# Substitutions in an antibody against an HPr domain

The target is an HPr domain-containing protein from Eubacteriales.

Target sequence: MKKTMNIRFESVDMVEKFSREIADFKGEFDLISGRKTIDARSFLGIFSLDLSRPLVLNAVTDDARAFDVFSYYQV

Starting antibody Fv, numbered sequentially along each chain: VH: QVQLVQSGAEVKKPGASVKVSCKASGYTFTSSLINWMRQAPGQGLEWMGWISPNNGWTTYADKFQGRVTFTLDTSISTAYMELSRLRSDDTAVYYCARLEYDEDELREYWGQGTLVTVSS VL: DVVMTQSPLSLPVTLGQPASISCRSSQSLPESDPNGNLHWYLQKPGQSPQLLIYLVSNRSSGVPDRFSGSGSGTDFTLKISRVEAEDVGVYYCMQQYFFRATFGQGTKLEIK

In silico complex, binder last:
Amino acid sequence: MKKTMNIRFESVDMVEKFSREIADFKGEFDLISGRKTIDARSFLGIFSLDLSRPLVLNAVTDDARAFDVFSYYQV
Amino acid sequence: QVQLVQSGAEVKKPGASVKVSCKASGYTFTSSLINWMRQAPGQGLEWMGWISPNNGWTTYADKFQGRVTFTLDTSISTAYMELSRLRSDDTAVYYCARLEYDEDELREYWGQGTLVTVSS
Amino acid sequence: DVVMTQSPLSLPVTLGQPASISCRSSQSLPESDPNGNLHWYLQKPGQSPQLLIYLVSNRSSGVPDRFSGSGSGTDFTLKISRVEAEDVGVYYCMQQYFFRATFGQGTKLEIK
């Protein structure tokens, strides 16, 4: 199942929480800012994005519980 | 080319503060993270923290929490590290480094270092 | 707190021979996936440190292919297939965990 959503991080703590949660799900997860696409599991990749603006999350996963978790970050 | 040029050596007394500058050139300042490290004479590298030019977020190593402040002046592409309540064991060379991670490639550019000597 | 332990701390090597430096973390972090968040730095005499290997095994631009990195979990290794005179200096590993980093204590490589 593939879904796209807009997300936003408002603190360092939110980024850390997201990173811990996404590690537990099977699937492919990309974060997009402008032309830049990074693996959402890559902390260096996340750190390289402009986190002052909303990001696009592309998620490909069979675990529907992942989308409930991601809704916390959705804007 | 990308360069980080730091301010010159300083001699301080215990209890004073020091502010080290790190001026970036040859690249867009806001697209990179700035690390601060130090190295006491004859010792290894010690990480002090990060600042993000994008949003001003900072993380300080626990050892320096409450004594160190990172700031930016984006108009002159310059990062600053200020360390207060100096002690003799703060004598070290202080480095800034620009971390850049783009398209799965990590690049790092280091300043030349700034010697800070704390003595009575 | 993550502690990075390097061994050996002093590494005398005959020119042209291989060298190996070990770095061990006190714990395997959630970000320590197969690629890891572990980097290697070289500080040549009188110079600022320079990035050598990033994310366990990727050579930084301009780094000769005689340098290689490997490892996972808590154990990481830097290898030099044939030591040259320009390789003299102190080697540091550094592990990142989210927005925090920790250096190993360093390994001084010198030609005997």
């Amino acid at each position: 199942m593939k879904k796209t959503m807009n997300i936003r991080f408002e603190s360092v703590d939110m980024v850390e929480k997201f990173s811990r949660e996404i590690a537990d799900f099977k699937g492919e997860f990309d974060l997009i800012s402008g032309r830049k696409t990074i693996d959402a599991r890559s902390f260096l990749g996340i750190f390289s994005l402009d986190l002052s603006r909303p990001l696009v999350l592309n998620a490909v996963t069979d675990d529907a519980r992942a989308f409930d978790v991601f809704s916390y970050y959705q804007v | 080319q990308v360069q980080l040029v730091q301010s010159g050596a300083e001699v301080k007394k215990p209890g004073a503060s020091v502010k080290v500058s790190c001026k970036a050139s040859g690249y867009t300042f806001t697209s990179s993270l700035i690390n601060w490290m130090r190295q006491a004479p004859g010792q290894g590298l010690e990480w002090m923290g990060w600042i993000s030019p994008n949003n001003g977020w900072t993380t300080y190593a626990d050892k320096f929490q409450g004594r160190v402040t990172f700031t930016l002046d984006t108009s002159i592409s310059t990062a600053y590290m200020e360390l207060s309540r100096l002690r003799s064991d703060d004598t070290a060379v202080y480095y800034c480094a620009r971390l850049e991670y783009d398209e799965d490639e990590l690049r790092e550019y280091w300043g030349q270092g700034t010697l800070v000597t704390v003595s009575s | 707190d993550v502690v990075m332990t390097q061994s050996p701390l002093s590494l005398p090597v005959t020119l042209g021979q291989p060298a190996s430096i070990s770095c061990r973390s006190s714990q395997s972090l959630p970000e320590s996936d197969p690629n890891g968040n572990l980097h290697w730095y070289l500080q040549k005499p009188g110079q600022s440190p320079q990035l050598l290997i990033y994310l366990v095994s990727n050579r930084s631009s301009g780094v000769p292919d005689r340098f290689s990195g490997s490892g996972s979990g808590t154990d990481f290794t830097l290898k030099i297939s044939r030591v040259e005179a320009e390789d003299v200096g102190v080697y540091y590993c550094m592990q990142q965990y989210f927005f925090r980093a920790t250096f190993g204590q360093g390994t001084k490589l010198e030609i005997k």

Every structure and binding outcome described here is computed rather than measured.

## Variant 1

Heavy-chain S31 and light-chain S32 make no steady contact, while light-chain Q96 grazes target L44. Might heavy-chain S31T with light-chain S32N and Q96F be expected to bind more poorly?

Prediction: No; binding should be similar. Light-chain F96 packs against target L44 and N32 brushes target A23 and R41, but light-chain F99 loses target V12. The substitutions are not kept.

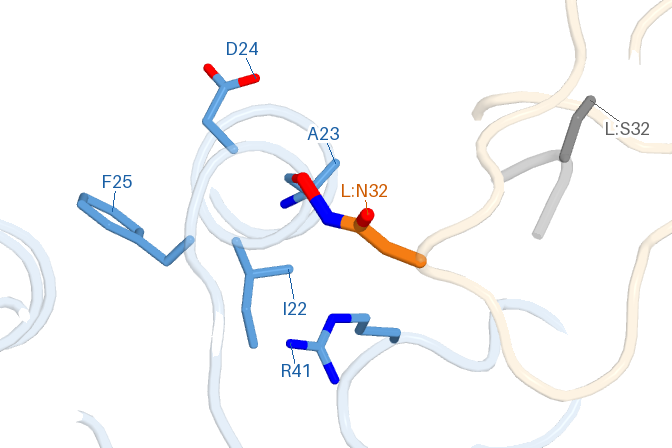
Light-chain S32N (old side chain gray, new orange) near target A23 and R41 (blue), with the old binder overlaid on the new pose. In every panel, a dashed line is a polar contact in that particular model; the text follows the consensus of the predictions, so the two can differ.

## Variant 2

How would light-chain Q96F alone, replacing the glutamine that grazes target L44, change engagement?

Prediction: It leaves engagement essentially unchanged and is not kept. The ring again meets target L44 while light-chain F99 loses target V12, so gain and loss may cancel.

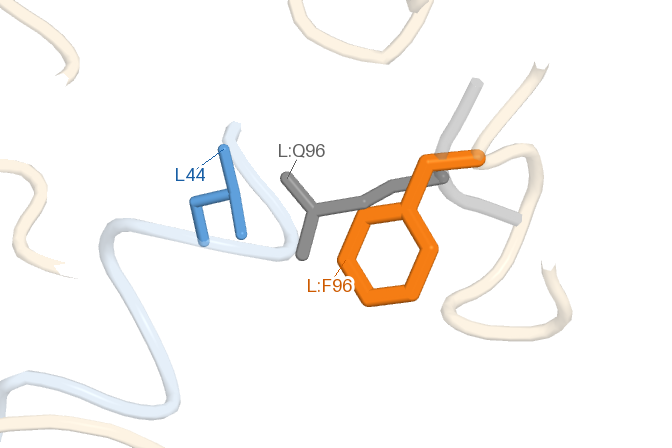
Light-chain Q96F beside target L44.

## Variant 3

Light-chain N37, in CDR-L1, has no steady target contact. Could you say whether the binder attaches better after N37L?

Prediction: No, about as before. Leucine reaches target F43, a reasonable hydrophobic pairing that apparently adds too little alone. The starting design stays.

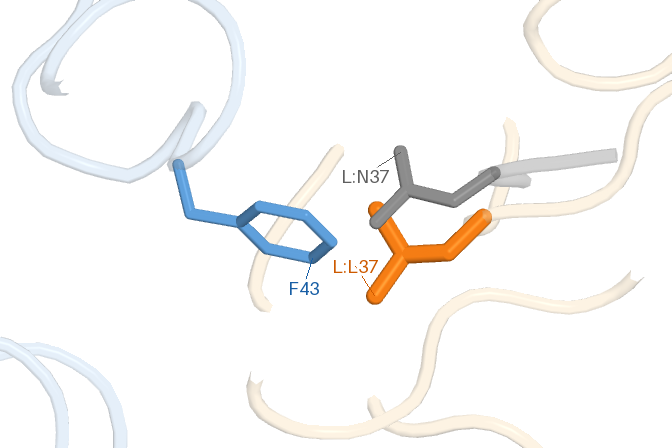
Light-chain N37L beside target F43.

## Variant 4

In CDR-H3, heavy-chain Y101 rests on target L44 and G45, and its backbone hydrogen-bonds to target K36, the salt-bridge partner of heavy-chain D102. Light-chain Y97 grazes target R20. Is binding diminished by heavy-chain Y101F and D102P with light-chain Y97D?

Prediction: Yes, diminished, so the variant is dropped. Heavy-chain F101 retains only target L44, and both links to target K36 disappear. Those losses probably outweigh a new hydrogen bond from light-chain N35 to the backbone of target F43.

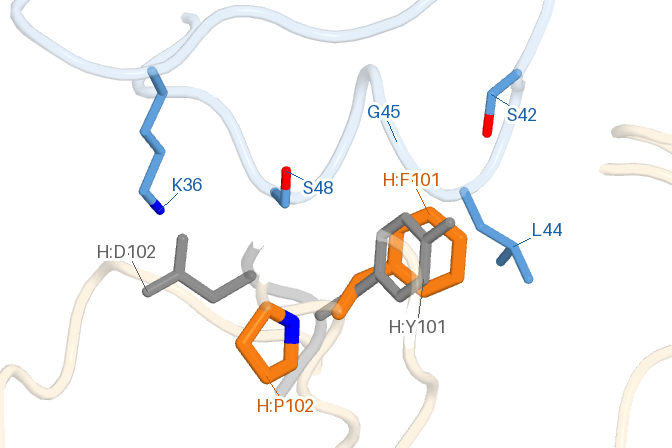
Heavy-chain Y101F and D102P with target K36, L44 and G45.

## Variant 5

Light-chain G36 makes no lasting contact. Might the G36D variant be expected to bind more poorly?

Prediction: No; binding should be similar. Aspartate lies against target S42 and F43 but gains no salt bridge, perhaps explaining the lack of benefit. It is not kept.

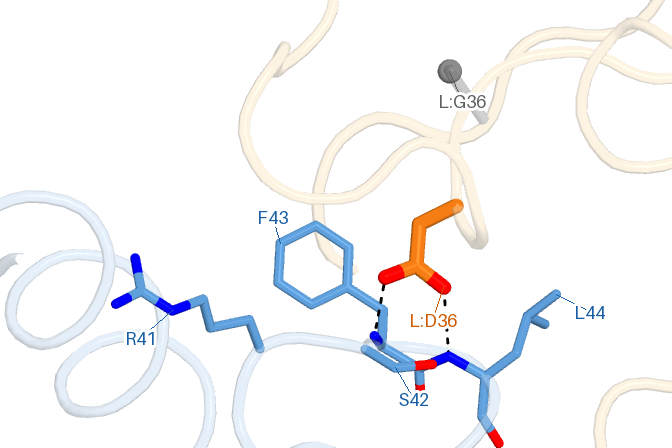
Light-chain G36D near target S42 and F43, with the old binder overlaid on the new pose.

## Variant 6

Heavy-chain L33, L99 and D102 contact target F47, L44 and K36, respectively. How would L33T, L99I and D102F together change engagement?

Prediction: They weaken engagement and are discarded. Threonine only grazes target F47, the other two positions lose their contacts, and light-chain L55 leaves target L44. Both reduced hydrophobic packing and the missing salt bridge may contribute.

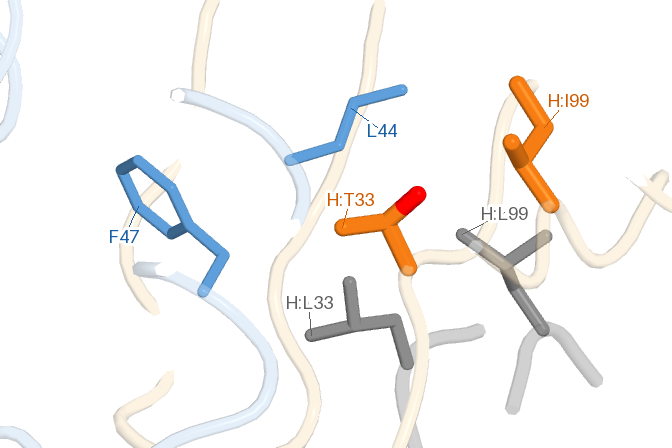
Heavy-chain L33T and L99I with target L44 and F47.

## Variant 7

Heavy-chain Y101 contacts target K36, L44 and G45. Does the binder attach better after Y101H alone?

Prediction: No, it attaches less well, so tyrosine stays. Histidine merely brushes target K36 and G45, and both this position and light-chain L55 lose target L44. The smaller, more polar ring probably covers that leucine poorly.

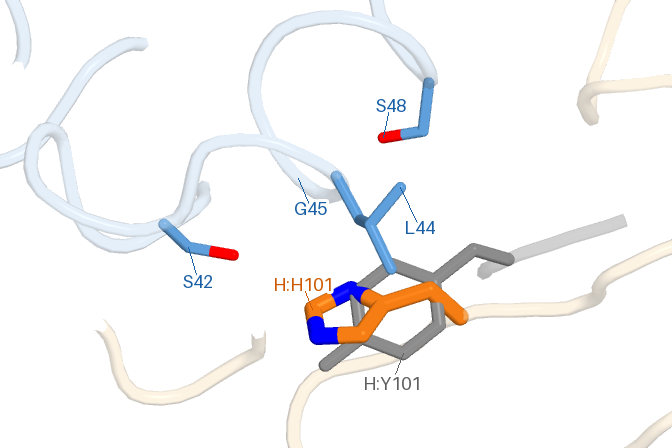
Heavy-chain Y101H with target L44 and G45.

## Variant 8

Heavy-chain Y101 covers target L44 and G45, light-chain E31 has no steady contact, and light-chain F98 lies against target E16, S19, R20 and F43. Is binding diminished by heavy-chain Y101T with light-chain E31G and F98R?

Prediction: Yes, greatly, and the variant is dropped. No reliable pose emerges, so its contacts are unknown. Removing two aromatic rings and placing a positive charge near target R20 are plausible causes.

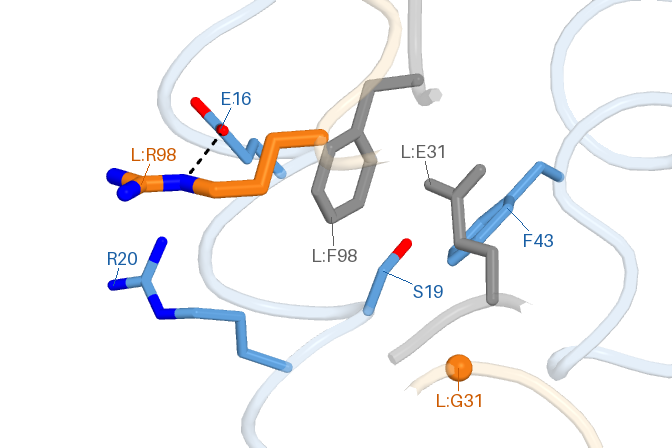
Light-chain F98R and E31G with target E16, S19, R20 and F43.

## Variant 9

Heavy-chain L33 touches target F47, heavy-chain W57 spans target F9 through V12 and L51, and light-chain F99 meets target V12, V15, F43 and F47. Might heavy-chain L33A and W57Y with light-chain F99W bind more poorly?

Prediction: Yes, much poorer binding is expected, and none is kept. The binder cannot be placed with confidence. Resizing three hydrophobic contacts at once may spoil the fit, though no single substitution can be blamed.

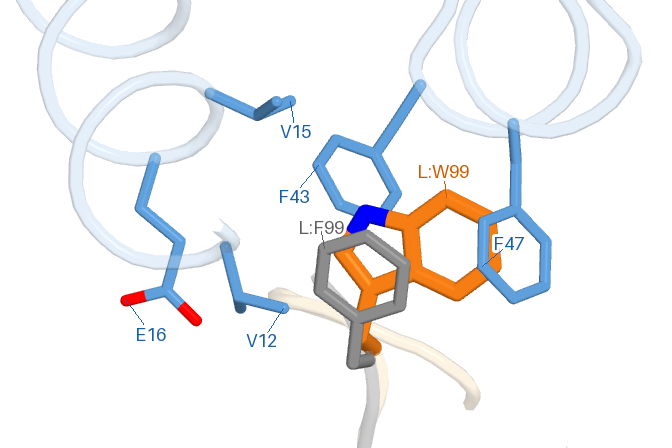
Light-chain F99W near target V12, V15, F43 and F47, with the variant overlaid on the earlier pose.

## Variant 10

Heavy-chain N55, in CDR-H2, lightly touches target L51 and S52. How would N55V change engagement?

Prediction: It strengthens engagement, giving the best design so far. Valine settles against both residues, and its nonpolar side chain probably suits target L51 better than an amide does. Heavy-chain N54 also gains a hydrogen bond to target D50, while heavy-chain L33 and W50 reach target F43. N55V is carried forward.

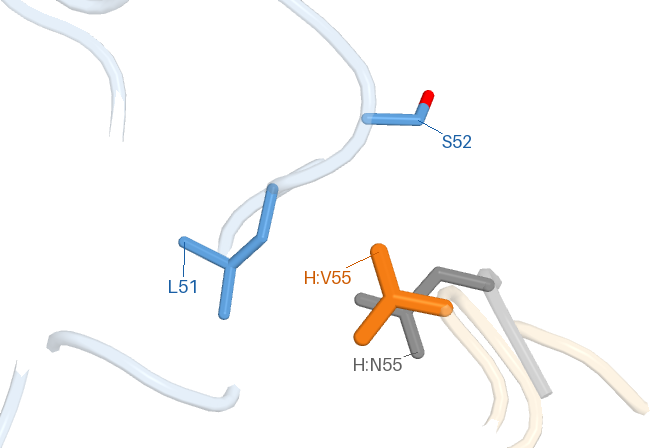
Heavy-chain N55V beside target L51 and S52.

## Variant 11

Heavy-chain W57 now covers target F9 through V12, F47 and L51. Light-chain P34 grazes target D39 and R41, and light-chain Q96 meets target F43. Could you say whether attachment improves after heavy-chain W57V with light-chain P34R and Q96V?

Prediction: No, the binder attaches far less well than the best design so far, and the set is dropped. No dependable pose is found. Valine probably cannot replace tryptophan's broad surface, and the added arginine might repel target R41.

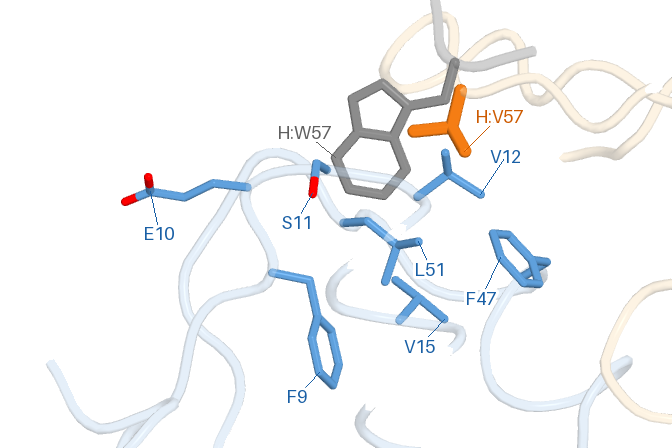
Heavy-chain W57V with target F9, V12, F47 and L51.

## Variant 12

Heavy-chain Y101 rests on target L44 and G45, while light-chain D33 and P34 skim target R41 and its neighbours. Is binding diminished by heavy-chain Y101T with light-chain D33Y and P34S?

Prediction: Yes, diminished, so none is retained. Threonine keeps target L44 but loses G45, and heavy-chain D102 loses its salt bridge to target K36. The light-chain contacts remain faint, suggesting that the cost lies mainly in CDR-H3.

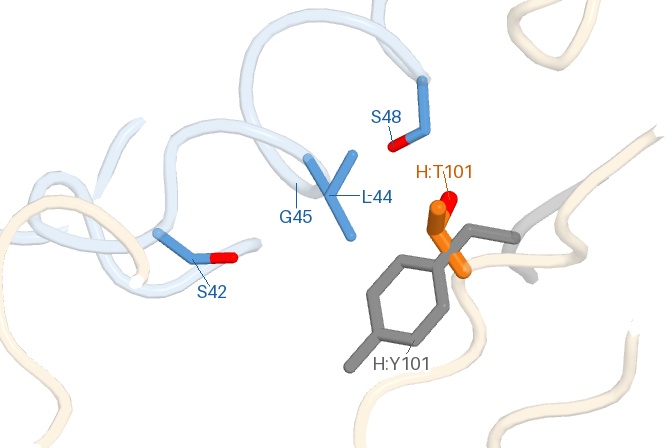
Heavy-chain Y101T with target L44 and G45.

## Variant 13

Heavy-chain L33 contacts target F43 and F47, heavy-chain D102 pairs with target K36, and light-chain N35 hydrogen-bonds to target S42. Might heavy-chain L33D and D102Q with light-chain N35S bind more poorly?

Prediction: Yes, poorer binding is expected, and the variant is set aside. All three positions keep only glancing contacts, and nearby packing thins, although light-chain F98 gains target E16 and F43. Likely costs are the lost polar bonds and a charge beside target F47.

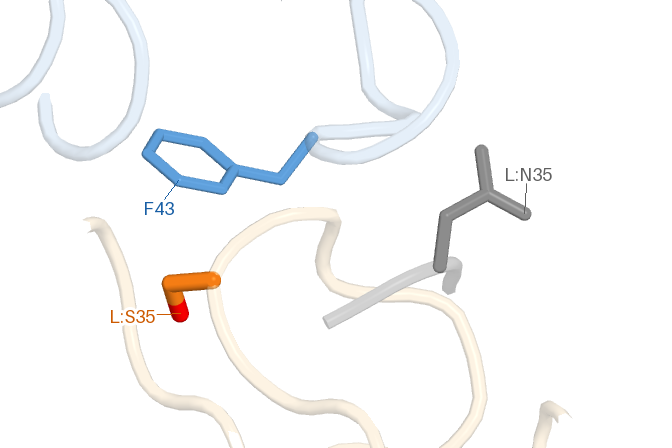
Light-chain N35S near target F43, with the old binder overlaid on the new pose.

## Variant 14

Heavy-chain W50 and light-chain F99 share target V12, F43 and F47, while heavy-chain Y101 covers target L44 and G45. How would heavy-chain W50P and Y101Q with light-chain F99R change engagement?

Prediction: They weaken engagement sharply, leave the pose uncertain and are discarded. Losing three aromatic rings probably strips the cover from the target's hydrophobic patch, and proline may distort the binder's backbone.

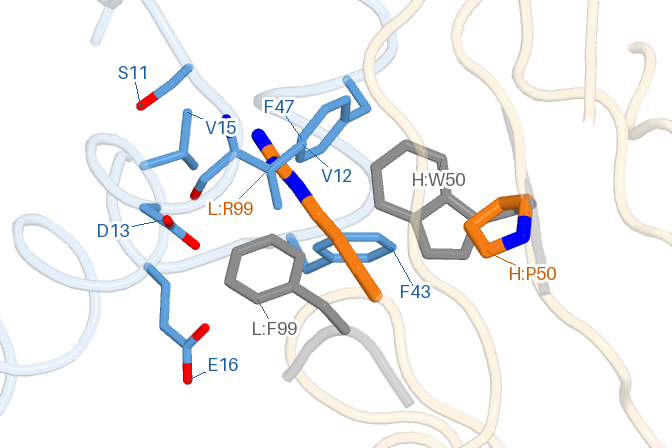
Light-chain F99R and heavy-chain W50P near target V12, F43 and F47, with the variant overlaid on the earlier pose.

## Variant 15

Light-chain S32 now touches target A23, light-chain D33 skims target R41 through F43, and light-chain Q96 meets target F43. Does the binder attach better after S32N, D33A and Q96F?

Prediction: No, about as before, so they are not kept. The first two positions lose contact while phenylalanine adds target L44, possibly an even trade.

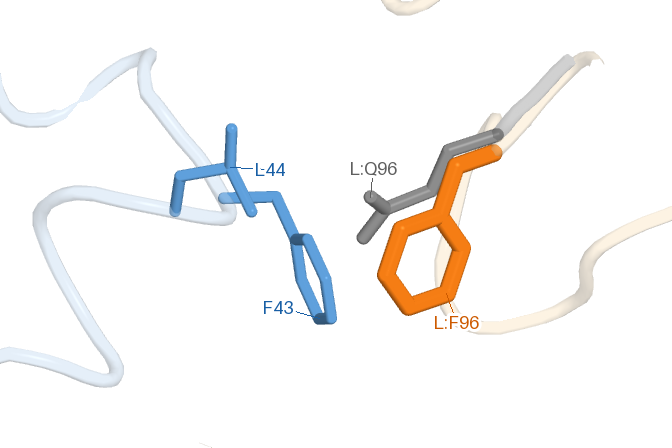
Light-chain Q96F beside target F43 and L44.

## Variant 16

Light-chain S32 rests on target A23, while light-chain G36 and N37 have no steady contact. Is binding diminished by S32N, G36D and N37L together?

Prediction: No; it is enhanced, and all three join the best design so far. Leucine packs against target F43 and L44, asparagine only brushes target A23, and aspartate makes no lasting contact. Light-chain F98 loses target S19. The leucine's hydrophobic packing is a plausible contributor, but N37L and G36D are each neutral in the starting design, so the gain may depend on the combination or on heavy-chain V55.

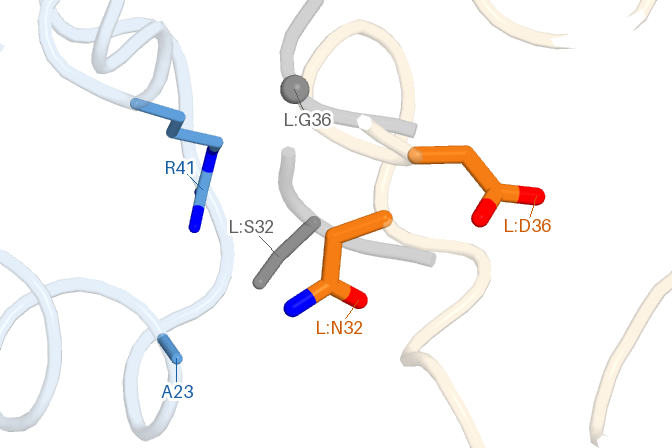
Light-chain S32N and G36D with target A23 and R41.

## Variant 17

Light-chain E31 has no steady partner on the target. Might the E31D variant be expected to bind more poorly?

Prediction: No; binding should be similar. Aspartate keeps the charge and also lacks a partner, so the shortening probably matters little. Glutamate stays.

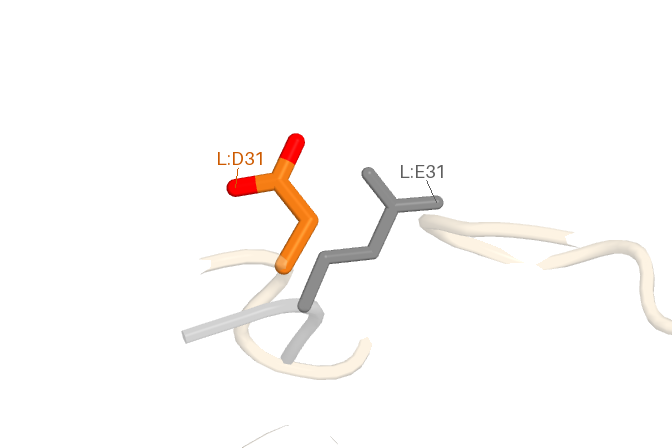
Light-chain E31D, with no target residue close enough to draw.

## Variant 18

Light-chain F99, in CDR-L3, contacts target V15, E16, F43 and F47. How would F99W alone change engagement?

Prediction: It leaves engagement about the same and is not kept. Tryptophan preserves those contacts and adds target V12, so either ring appears to fit. This suggests that the loss in variant 9 involves its heavy-chain substitutions, though the surrounding design differs.

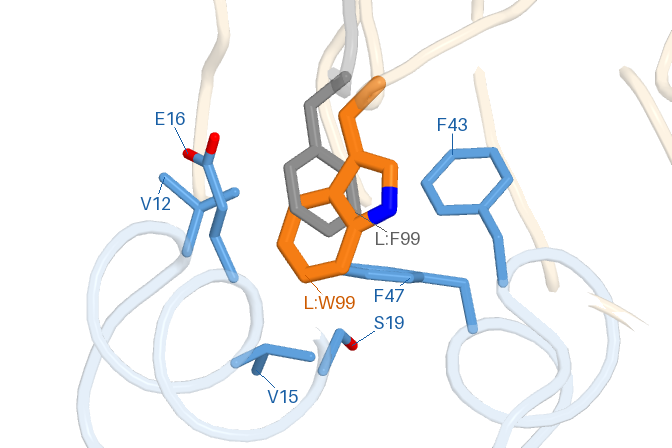
Light-chain F99W with target V12, V15, E16, F43 and F47.

## The final design and what the predictions favor

The overall best design carries heavy-chain N55V and light-chain S32N, G36D and N37L. It has a confidently modelled interface and is predicted to bind far better than the start.

Final sequence: VH: QVQLVQSGAEVKKPGASVKVSCKASGYTFTSSLINWMRQAPGQGLEWMGWISPNVGWTTYADKFQGRVTFTLDTSISTAYMELSRLRSDDTAVYYCARLEYDEDELREYWGQGTLVTVSS VL: DVVMTQSPLSLPVTLGQPASISCRSSQSLPENDPNDLLHWYLQKPGQSPQLLIYLVSNRSSGVPDRFSGSGSGTDFTLKISRVEAEDVGVYYCMQQYFFRATFGQGTKLEIK

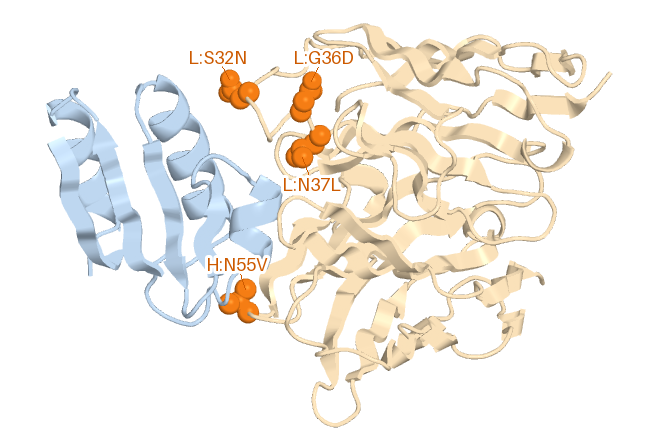
The final complex, with the target pale blue, the binder pale orange and the changed side chains as orange spheres.

The predictions favor hydrophobic cover for target F43, L44 and F47: leucines at heavy-chain 33 and light-chain 37, aromatic heavy-chain W50 and Y101, and phenylalanine or tryptophan at light-chain 99. Broad heavy-chain W57 and compact V55 extend that cover to target L51. Among polar contacts, the favored design pairs heavy-chain D102 with target K36 and heavy-chain N54 with target D50.

The predictions disfavor shrinking the central hydrophobic side chains, making them polar or charged, and removing the salt bridge, although only heavy-chain Y101H isolates such a loss. An extra contact alone, as with light-chain G36D or F99W, need not improve predicted binding.